# Substitutions in a minibinder against RsfS

The target was the bacterial ribosomal silencing factor RsfS.

Target sequence: MDIRTKQRAVVEALEDVKGRDIVVFNVAAQTAYFERVVIASGDSNRQVNALATHVHQKLKAMGANVVGIEGRRNGEWVLVDLGDIVVHVMHPAVRSHYNLEELWGGKEVKLKKETKARPAAKARRAAPKKKPARGKTVRSRSRK

Starting binder sequence: MIEELLKLIKEEGSKAAAEALAEVFNGEEYKEADIDFSNATLERLDLNGRTLFVIKVKDKNGRPARIFIFPKKDGEYEVRLARADQ

Backbone model:
Amino acid sequence: MDIRTKQRAVVEALEDVKGRDIVVFNVAAQTAYFERVVIASGDSNRQVNALATHVHQKLKAMGANVVGIEGRRNGEWVLVDLGDIVVHVMHPAVRSHYNLEELWGGKEVKLKKETKARPAAKARRAAPKKKPARGKTVRSRSRK
Amino acid sequence: MIEELLKLIKEEGSKAAAEALAEVFNGEEYKEADIDFSNATLERLDLNGRTLFVIKVKDKNGRPARIFIFPKKDGEYEVRLARADQ
Repeated sequence: MDIRTKQRAVVEALEDVKGRDIVVFNVAAQTAYFERVVIASGDSNRQVNALATHVHQKLKAMGANVVGIEGRRNGEWVLVDLGDIVVHVMHPAVRSHYNLEELWGGKEVKLKKETKARPAAKARRAAPKKKPARGKTVRSRSRK
Repeated sequence: MIEELLKLIKEEGSKAAAEALAEVFNGEEYKEADIDFSNATLERLDLNGRTLFVIKVKDKNGRPARIFIFPKKDGEYEVRLARADQ
């Protein structure tokens, strides 16, 4: 399955479950390990999980390689590793805190179906807990 | 410390470096998930003044898994393990 077909399927899967602020980065010039990073938001832990699960199931059903998925227990940040595409589905507060977009900045791929203004769903935020404690935050020597 | 650990991974390779990695990253999940670090490979990505690390590993059953070490704004790191059967 070529990368553009896989990318389209990922974006469509996110749209099917009303994922928000979907961005795609072409990172093939920066790493040999994957070619695309996709970041999207869900407004609740349940929606974040539903988005990630739908991406996982759709791509698996199409025969795409799935390396793994992580973060479904808490649902604030779920990573779906499709090998050549790494998908991050995040609650908006967590997305802003980690700012992964800045890491990949300048490599954004324009989406064909999103030529208009985006929905402004962020005004309906649930009260966030504190910092994300999911995904095993590592603070090397600072713990002792 | 992270720099010293990553140097160890590159130069010593394999099991000792992987065990040190698990300890540094508070990797209780790695120990219990039976991740095999013996053939781990590492890629360092310098992106916009920040560094991302990706480690290719396998689980006990030989299935591929990847560890992502994402830089945070405060200079700390966030570790994410992508593996099958979660």

All structures and changes in binding described here came from prediction, not experiment.

## Contacts across the binder's strands

The first mutant combined the binder substitutions M1->W, N48->I and L52->Y, and was predicted to impair binding severely. Originally, M1 had no stable target contact, N48 hydrogen-bonded from a loop to the backbone of target E102 and L103, and L52 on strand 2 lay against target W104. Isoleucine cannot form side-chain hydrogen bonds and tyrosine needs more room than leucine, but the mutant could not be placed reliably on the target, so the cause remained uncertain.

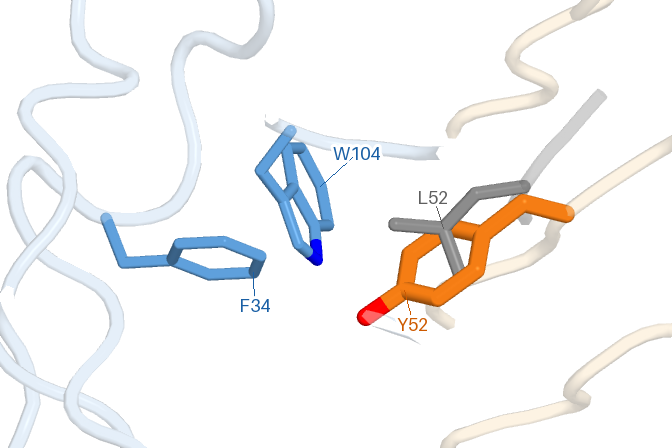
L52->Y beside target F34 and W104, with the old side chain in gray, the new in orange and target residues in blue. Dashes in these pictures mark polar contacts in a single prediction; the description keeps to bonds found in a majority of the models.

E43->M with P71->K was predicted to be damaging. In the starting design, E43 on strand 1 hydrogen-bonded to target T31 and the A32 backbone, while P71 on strand 3 rested on target L103. Trading a polar contact for a nonpolar one, and the reverse, may have suited neither site, although no dependable model of the complex emerged.

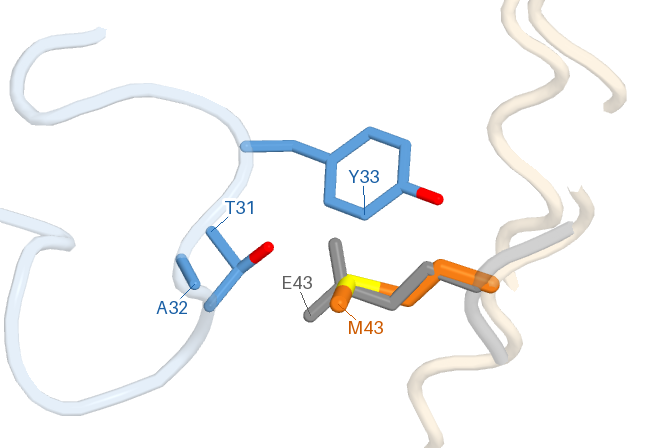
E43->M near target T31, A32 and Y33.

Together, F68->T, E78->Y and L81->H were predicted to be highly damaging. F68 on strand 3 had sat among target F34, L79, D81 and V86. On strand 4, E78 had hydrogen-bonded to target Y98, and L81 had only grazed target E70. Threonine would probably cover the largely hydrophobic patch less well than phenylalanine, but the binding mode was unresolved and the substitutions could not be separated.

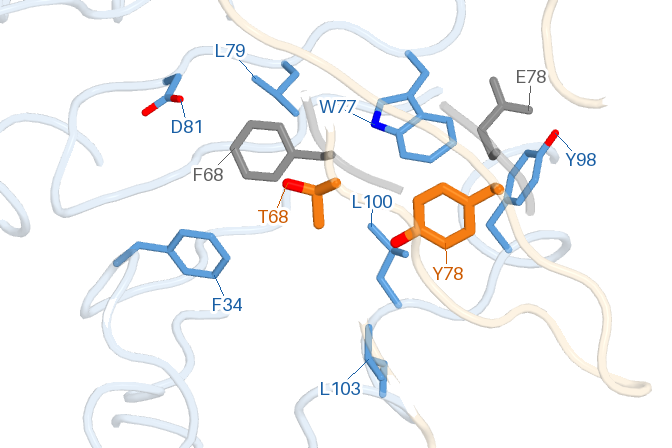
E78->Y and F68->T with target residues including F34, W77, L79 and Y98.

The pair E28->K and R80->E was predicted to impair binding. Loop residue E28 had no regular partner, whereas R80 on strand 4 formed a salt bridge with target E70 and hydrogen bonds to the target backbone at E70 and W77. Glutamate would be expected to repel E70 and could not donate those bonds, though the mutant's placement was too uncertain to confirm this.

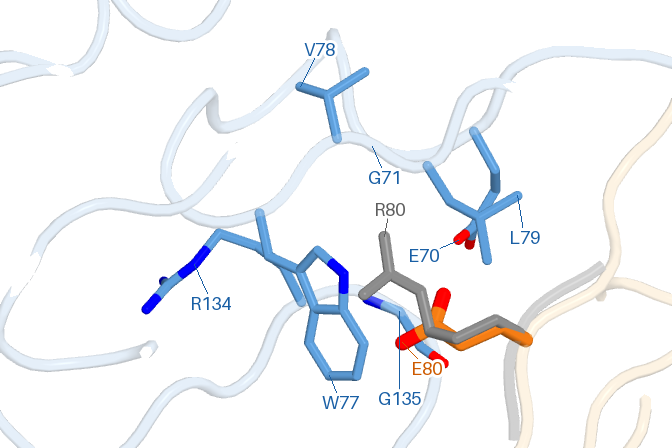
R80->E, overlaid on the earlier design's pose, near target E70, W77 and L79.

A84->I alone was predicted to be tolerated, leaving binding essentially unchanged. This loop alanine had skimmed target V67 and G68. Isoleucine packed against V67 and made a backbone-to-backbone hydrogen bond with it, while binder E43 lost its bond to target A32. With no net gain, the starting sequence remained the best design so far.

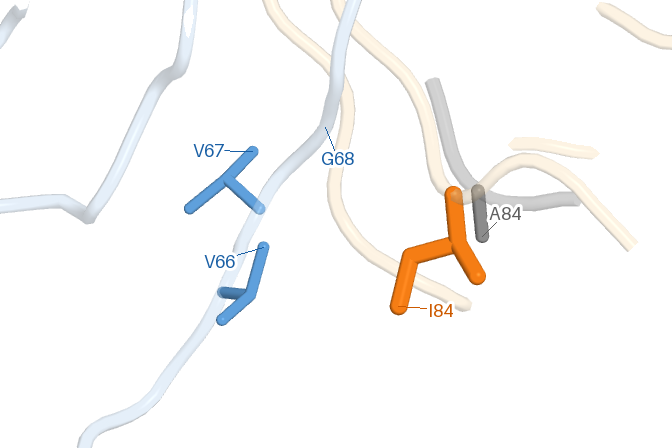
A84->I alongside target V66, V67 and G68.

## The target's helical segment and the loop around Y33

The single substitution K73->P was predicted to improve binding. Lysine in this binder loop had touched target N99, whereas proline lay against target H97. Because proline restricts the backbone, it may have held the loop in a shape suited to this surface. The mutant became the best design so far.

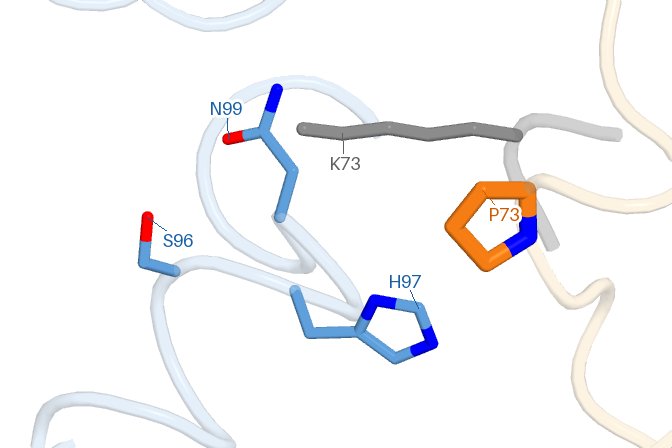
K73->P with target S96, H97 and N99.

On that background, L47->F was predicted to be damaging. Both side chains reached from strand 1 to target Q30, L103 and W104, and the mutant even added packing elsewhere, including binder L45 against target F34. The contacts did not explain the decline; the rigid ring may simply have fitted less well than leucine.

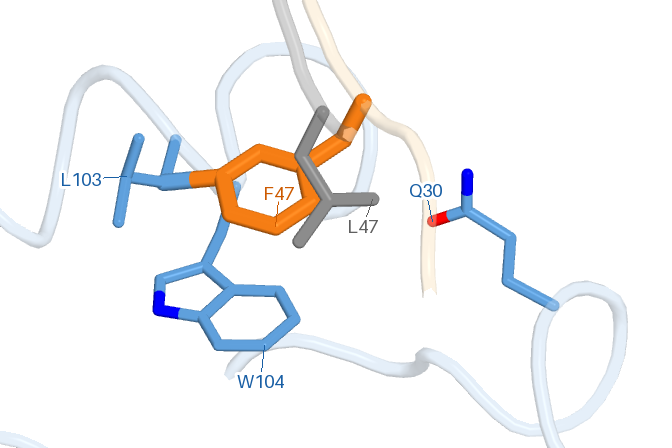
L47->F among target Q30, L103 and W104.

A mutant carrying L5->I and T41->E was predicted to be advantageous. Position 5, in helix 1, had no lasting target contact with either side chain. On strand 1, the hydrogen bond from T41 to target Y33 gave way to one from the E41 backbone, and binder L45 gained packing against target W104. These small shifts did not reveal which substitution helped, and both were kept.

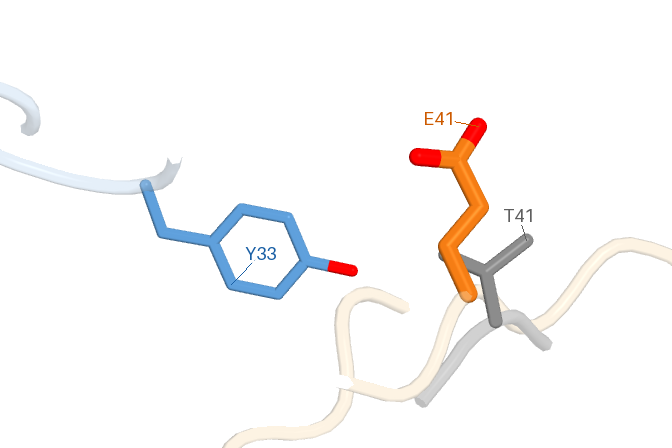
T41->E next to target Y33.

## Strand 4 and the target's sheet

E43->Q together with A82->I was predicted to improve binding. Glutamine preserved the hydrogen bond to target T31 and the packing against T31 and Y33, but not the bond to the A32 backbone. On strand 4, alanine had touched target G68 and D81, and isoleucine additionally reached V67 and L79. Fuller coverage of this hydrophobic surface plausibly helped, although binder F68 gave up contact with target L79 and D81, and neither substitution was tested alone. Both were carried forward.

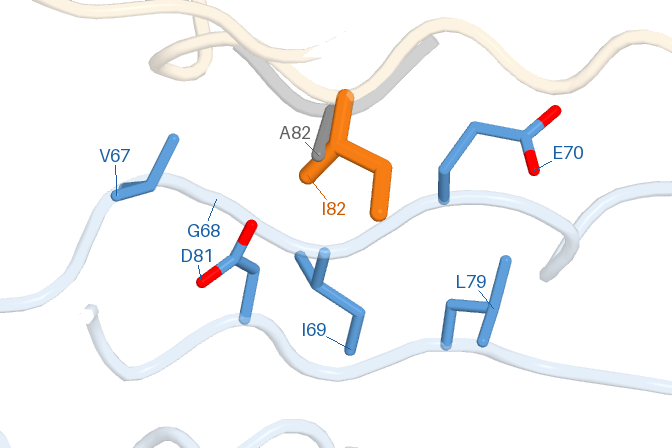
A82->I facing target V67, G68, L79 and D81.

Combining K72->R with R83->S was predicted to impair binding. Position 72 on strand 3 still leaned on target Y98, and loop position 83 still only brushed target V67, G68 and I69. Binder E78 even gained a hydrogen bond to target Y98, so the contacts offered no clear reason for the loss.

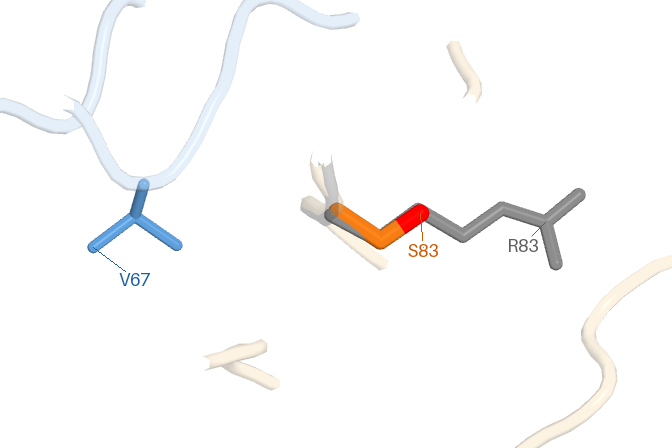
R83->S near target V67.

R50->I, V54->Y and I82->L were jointly predicted to be strongly damaging. On strand 2, I50 kept the contact with target L103 but lacked arginine's hydrogen bonds to the backbone of target Y98 and N99. Y54 touched target Y33 but lost valine's contact with F34. L82 exchanged target V67 and D81 for I69 and E70, and binder Q43 lost its hold on target T31. Missing hydrogen bonds and displaced packing could both have contributed.

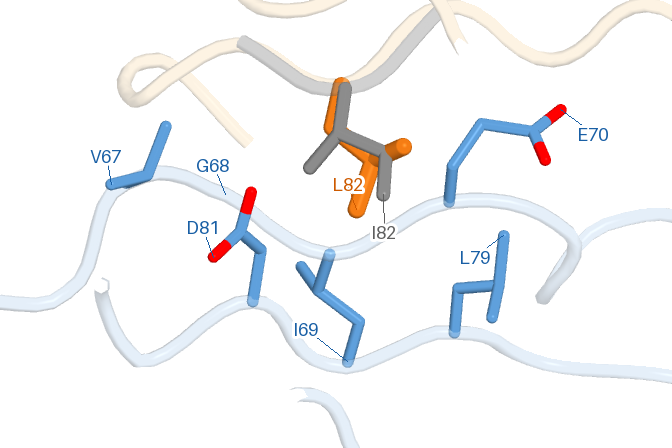
I82->L with target V67, G68, I69, E70, L79 and D81.

## The periphery and the surroundings of target Y33

The combination of K15->D, E28->G and E76->G was predicted to be advantageous. These positions lay in helix 2, a loop and strand 4, respectively, and none engaged the target steadily before or after. Any benefit was presumably indirect, perhaps through backbone freedom or charge distribution. All three entered the best design so far.

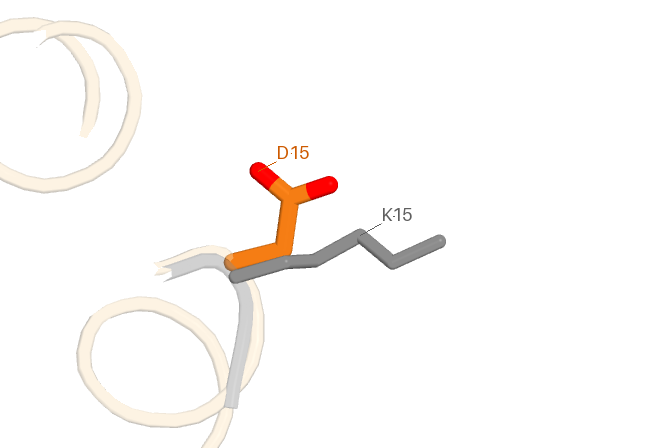
K15->D, with no target residue near enough to be shown.

The mutant with Q43->F, K56->D and P73->Q was predicted to impair binding greatly. F43 still touched target Y33 but could not hydrogen-bond to target T31. On strand 2, D56 kept lysine's contact with target Y33 and added a hydrogen bond, while Q73 replaced proline's packing with bonds to the backbone of target S96 and H97. The new bonds apparently failed to offset what was lost, possibly including loop rigidity.

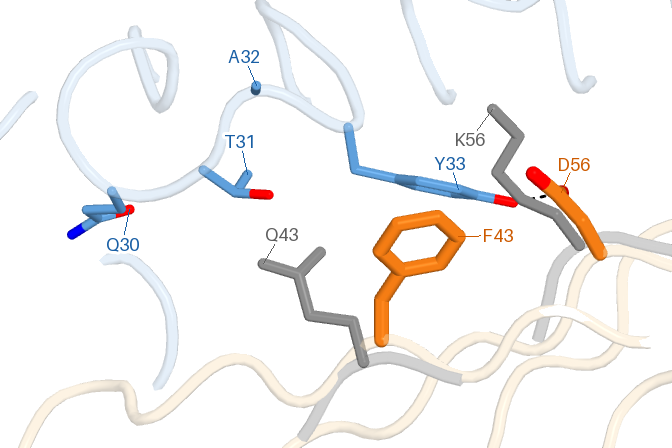
Q43->F and K56->D beside target Q30, T31, A32 and Y33.

For E41->W, A65->S and E78->D, the predicted effect was severely damaging. Position 41 was in marginal contact with target Y33 before and after, as was position 65 on strand 3 with target V67. The shorter D78 hydrogen-bonded to target Y98 where glutamate had packed against it. Binder K72 also lost contact with target Y98, and binder A84 lost a backbone hydrogen bond to target V67, suggesting a poorer fit in more than one place.

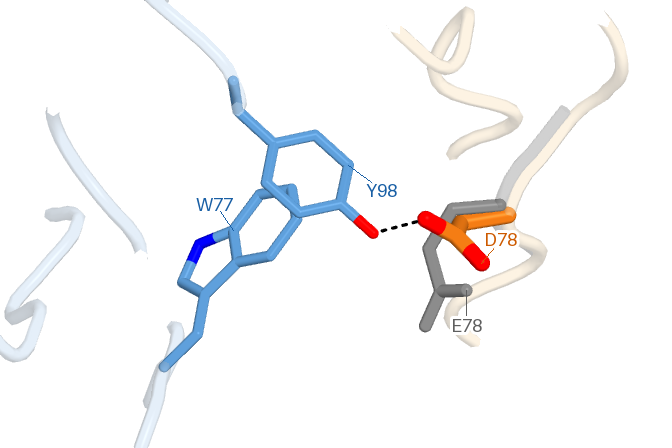
E78->D with target W77 and Y98.

Introducing L47->G, V54->R and L81->F was predicted to impair binding. Glycine gave up most of leucine's contact with target Q30, L103 and W104, and binder L52 also came away from W104. R54 formed a salt bridge with target D81 and hydrogen bonds to the target backbone at Y33 and G83, while position 81 still scarcely reached target E70. The lost hydrophobic packing may have outweighed the polar gains.

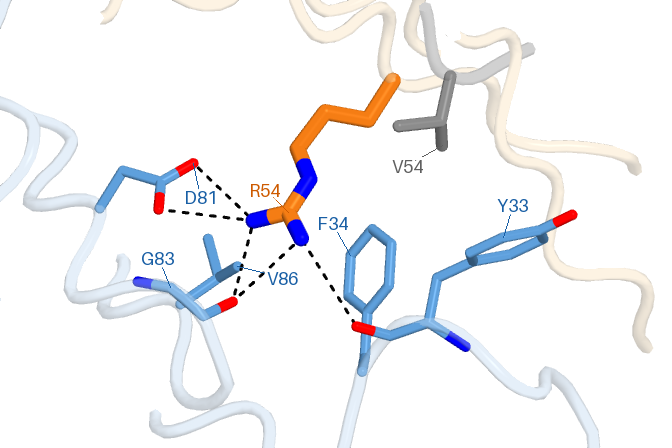
V54->R among target Y33, F34, D81, G83 and V86.

K56->R paired with R83->S was predicted to be damaging. Arginine lay against target Y33 as lysine had, and position 83 stayed at the fringe of target V67, G68 and I69, leaving the result unexplained by contacts. Both mutants containing R83->S had fared worse, which hinted at a role for binder R83 without isolating it.

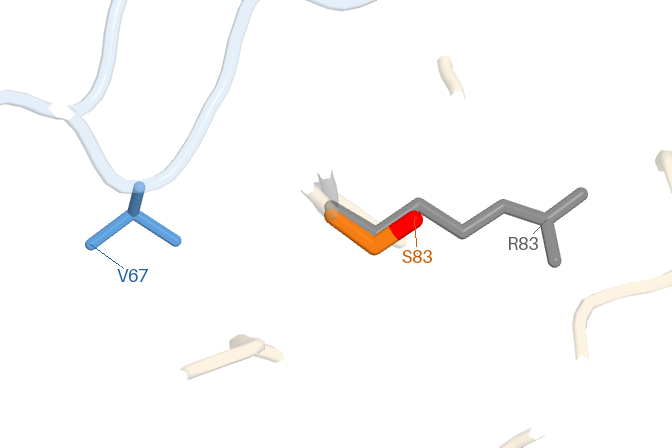
R83->S and the neighbouring target residue V67.

## Binder loops and the region around target E70

M1->G with E29->K was predicted to improve binding. Neither loop position held a persistent target contact in either form, but binder Y30 gained a hydrogen bond to target E70. Replacing the adjacent negative charge with a positive one might have eased the loop's approach to this acidic residue, although M1->G could also have contributed. Both substitutions were retained.

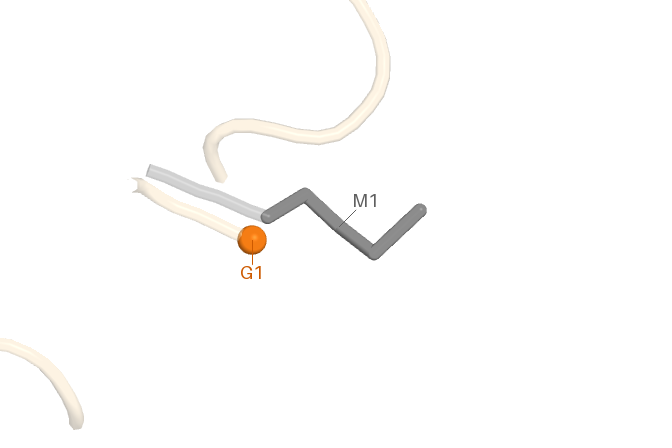
M1->G, with the old binder overlaid on the new pose and no target residue close enough to draw.

The substitutions G13->N and I82->S were predicted to be highly damaging. Loop position 13 remained without a stable partner. Isoleucine had packed against target G68, L79 and D81, whereas serine hydrogen-bonded to the G68 backbone and to D81 but no longer reached L79. Binder R80 also lost its bond to the target E70 backbone. The new hydrogen bonds were probably a poor replacement for nonpolar bulk.

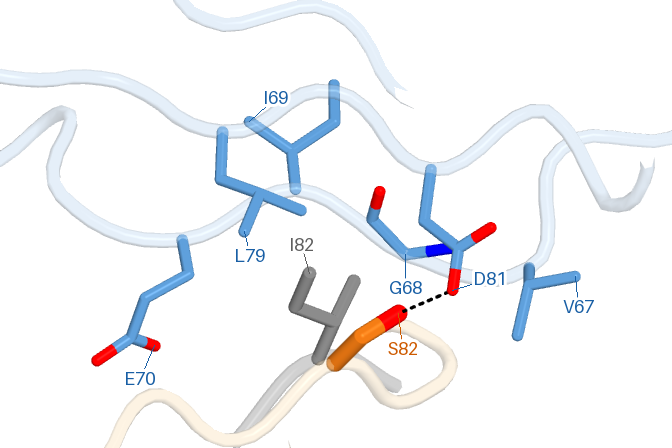
I82->S opposite target residues including G68, E70, L79 and D81.

R50->W combined with R80->L was predicted to impair binding sharply. Their packing persisted, with W50 against target L103 and L80 against target E70, W77 and L79. However, the arginines' hydrogen bonds to the target backbone disappeared, at Y98 and N99 for R50 and at E70 and W77 for R80. Binder E78 also lost contact with target W77 and Y98. Hydrophobic contact alone thus seemed insufficient at one or both positions.

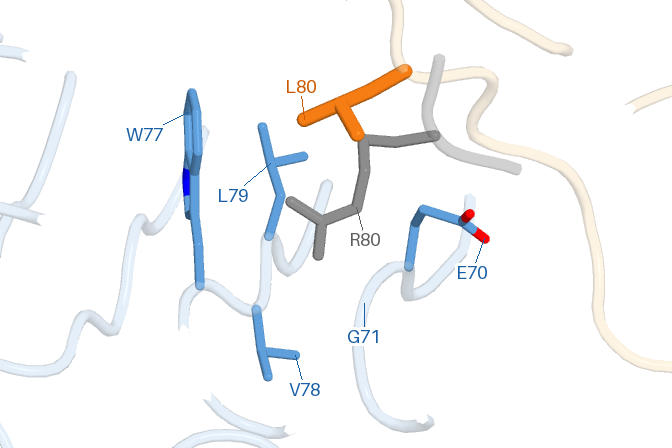
R80->L with target E70, G71, W77, V78 and L79.

## The whole interface

The best design overall was the mutant that introduced M1->G and E29->K. It also inherited L5->I, K15->D, E28->G, T41->E, E43->Q, K73->P, E76->G and A82->I. It was predicted to bind far better than the starting design, and its interface was modelled with confidence.

Final binder sequence: GIEEILKLIKEEGSDAAAEALAEVFNGGKYKEADIDFSNAELQRLDLNGRTLFVIKVKDKNGRPARIFIFPKPDGGYEVRLIRADQ

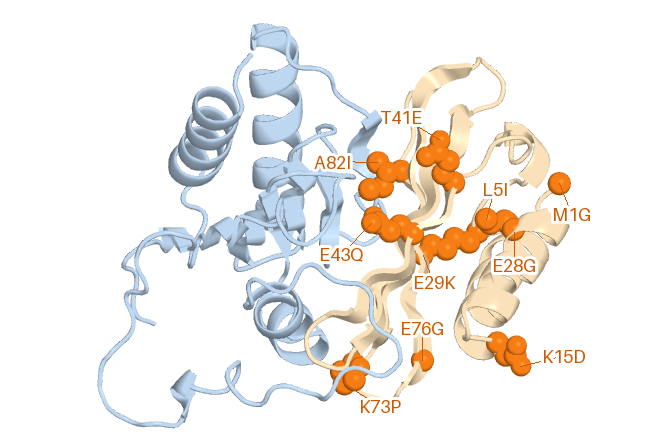
The final complex, with the target in pale blue, the binder in pale orange and side chains that differ from the start as orange spheres.

The predictions favored a binder whose strands laid well-fitted nonpolar side chains across RsfS. Binder L47, L52 and P71 covered the patch at target L103 and W104, and V54 met target Y33 and F34. Binder F68 lay against target F34 and V86, F70 against target W77, L79 and H88, and I82 against target G68, L79 and D81. Single substitutions gave the clearest evidence, favoring leucine over phenylalanine at position 47 and proline over lysine at 73.

Around this packing, the favored designs kept side chains capable of specific hydrogen bonds. Binder Q43 bonded to target T31 and Y30 to target E70, while binder N48, R50, R66 and R80 engaged the target backbone. R66, which was never varied, also formed a salt bridge with target D81, and the long side chains of binder K72 and E78 rested on target Y98.

Although mostly drawn from combined substitutions, the predictions argued against nonpolar replacements at binder positions 43, 48, 50 and 80, and against a negative charge at 80. They also disfavored much smaller residues at 47 and 68, bulkier ones at 52 and 54, serine or leucine at 82, and serine at 83. Extra hydrogen bonds generally did not rescue lost packing, so the predictions favored preserving both the nonpolar fit and the existing polar anchors.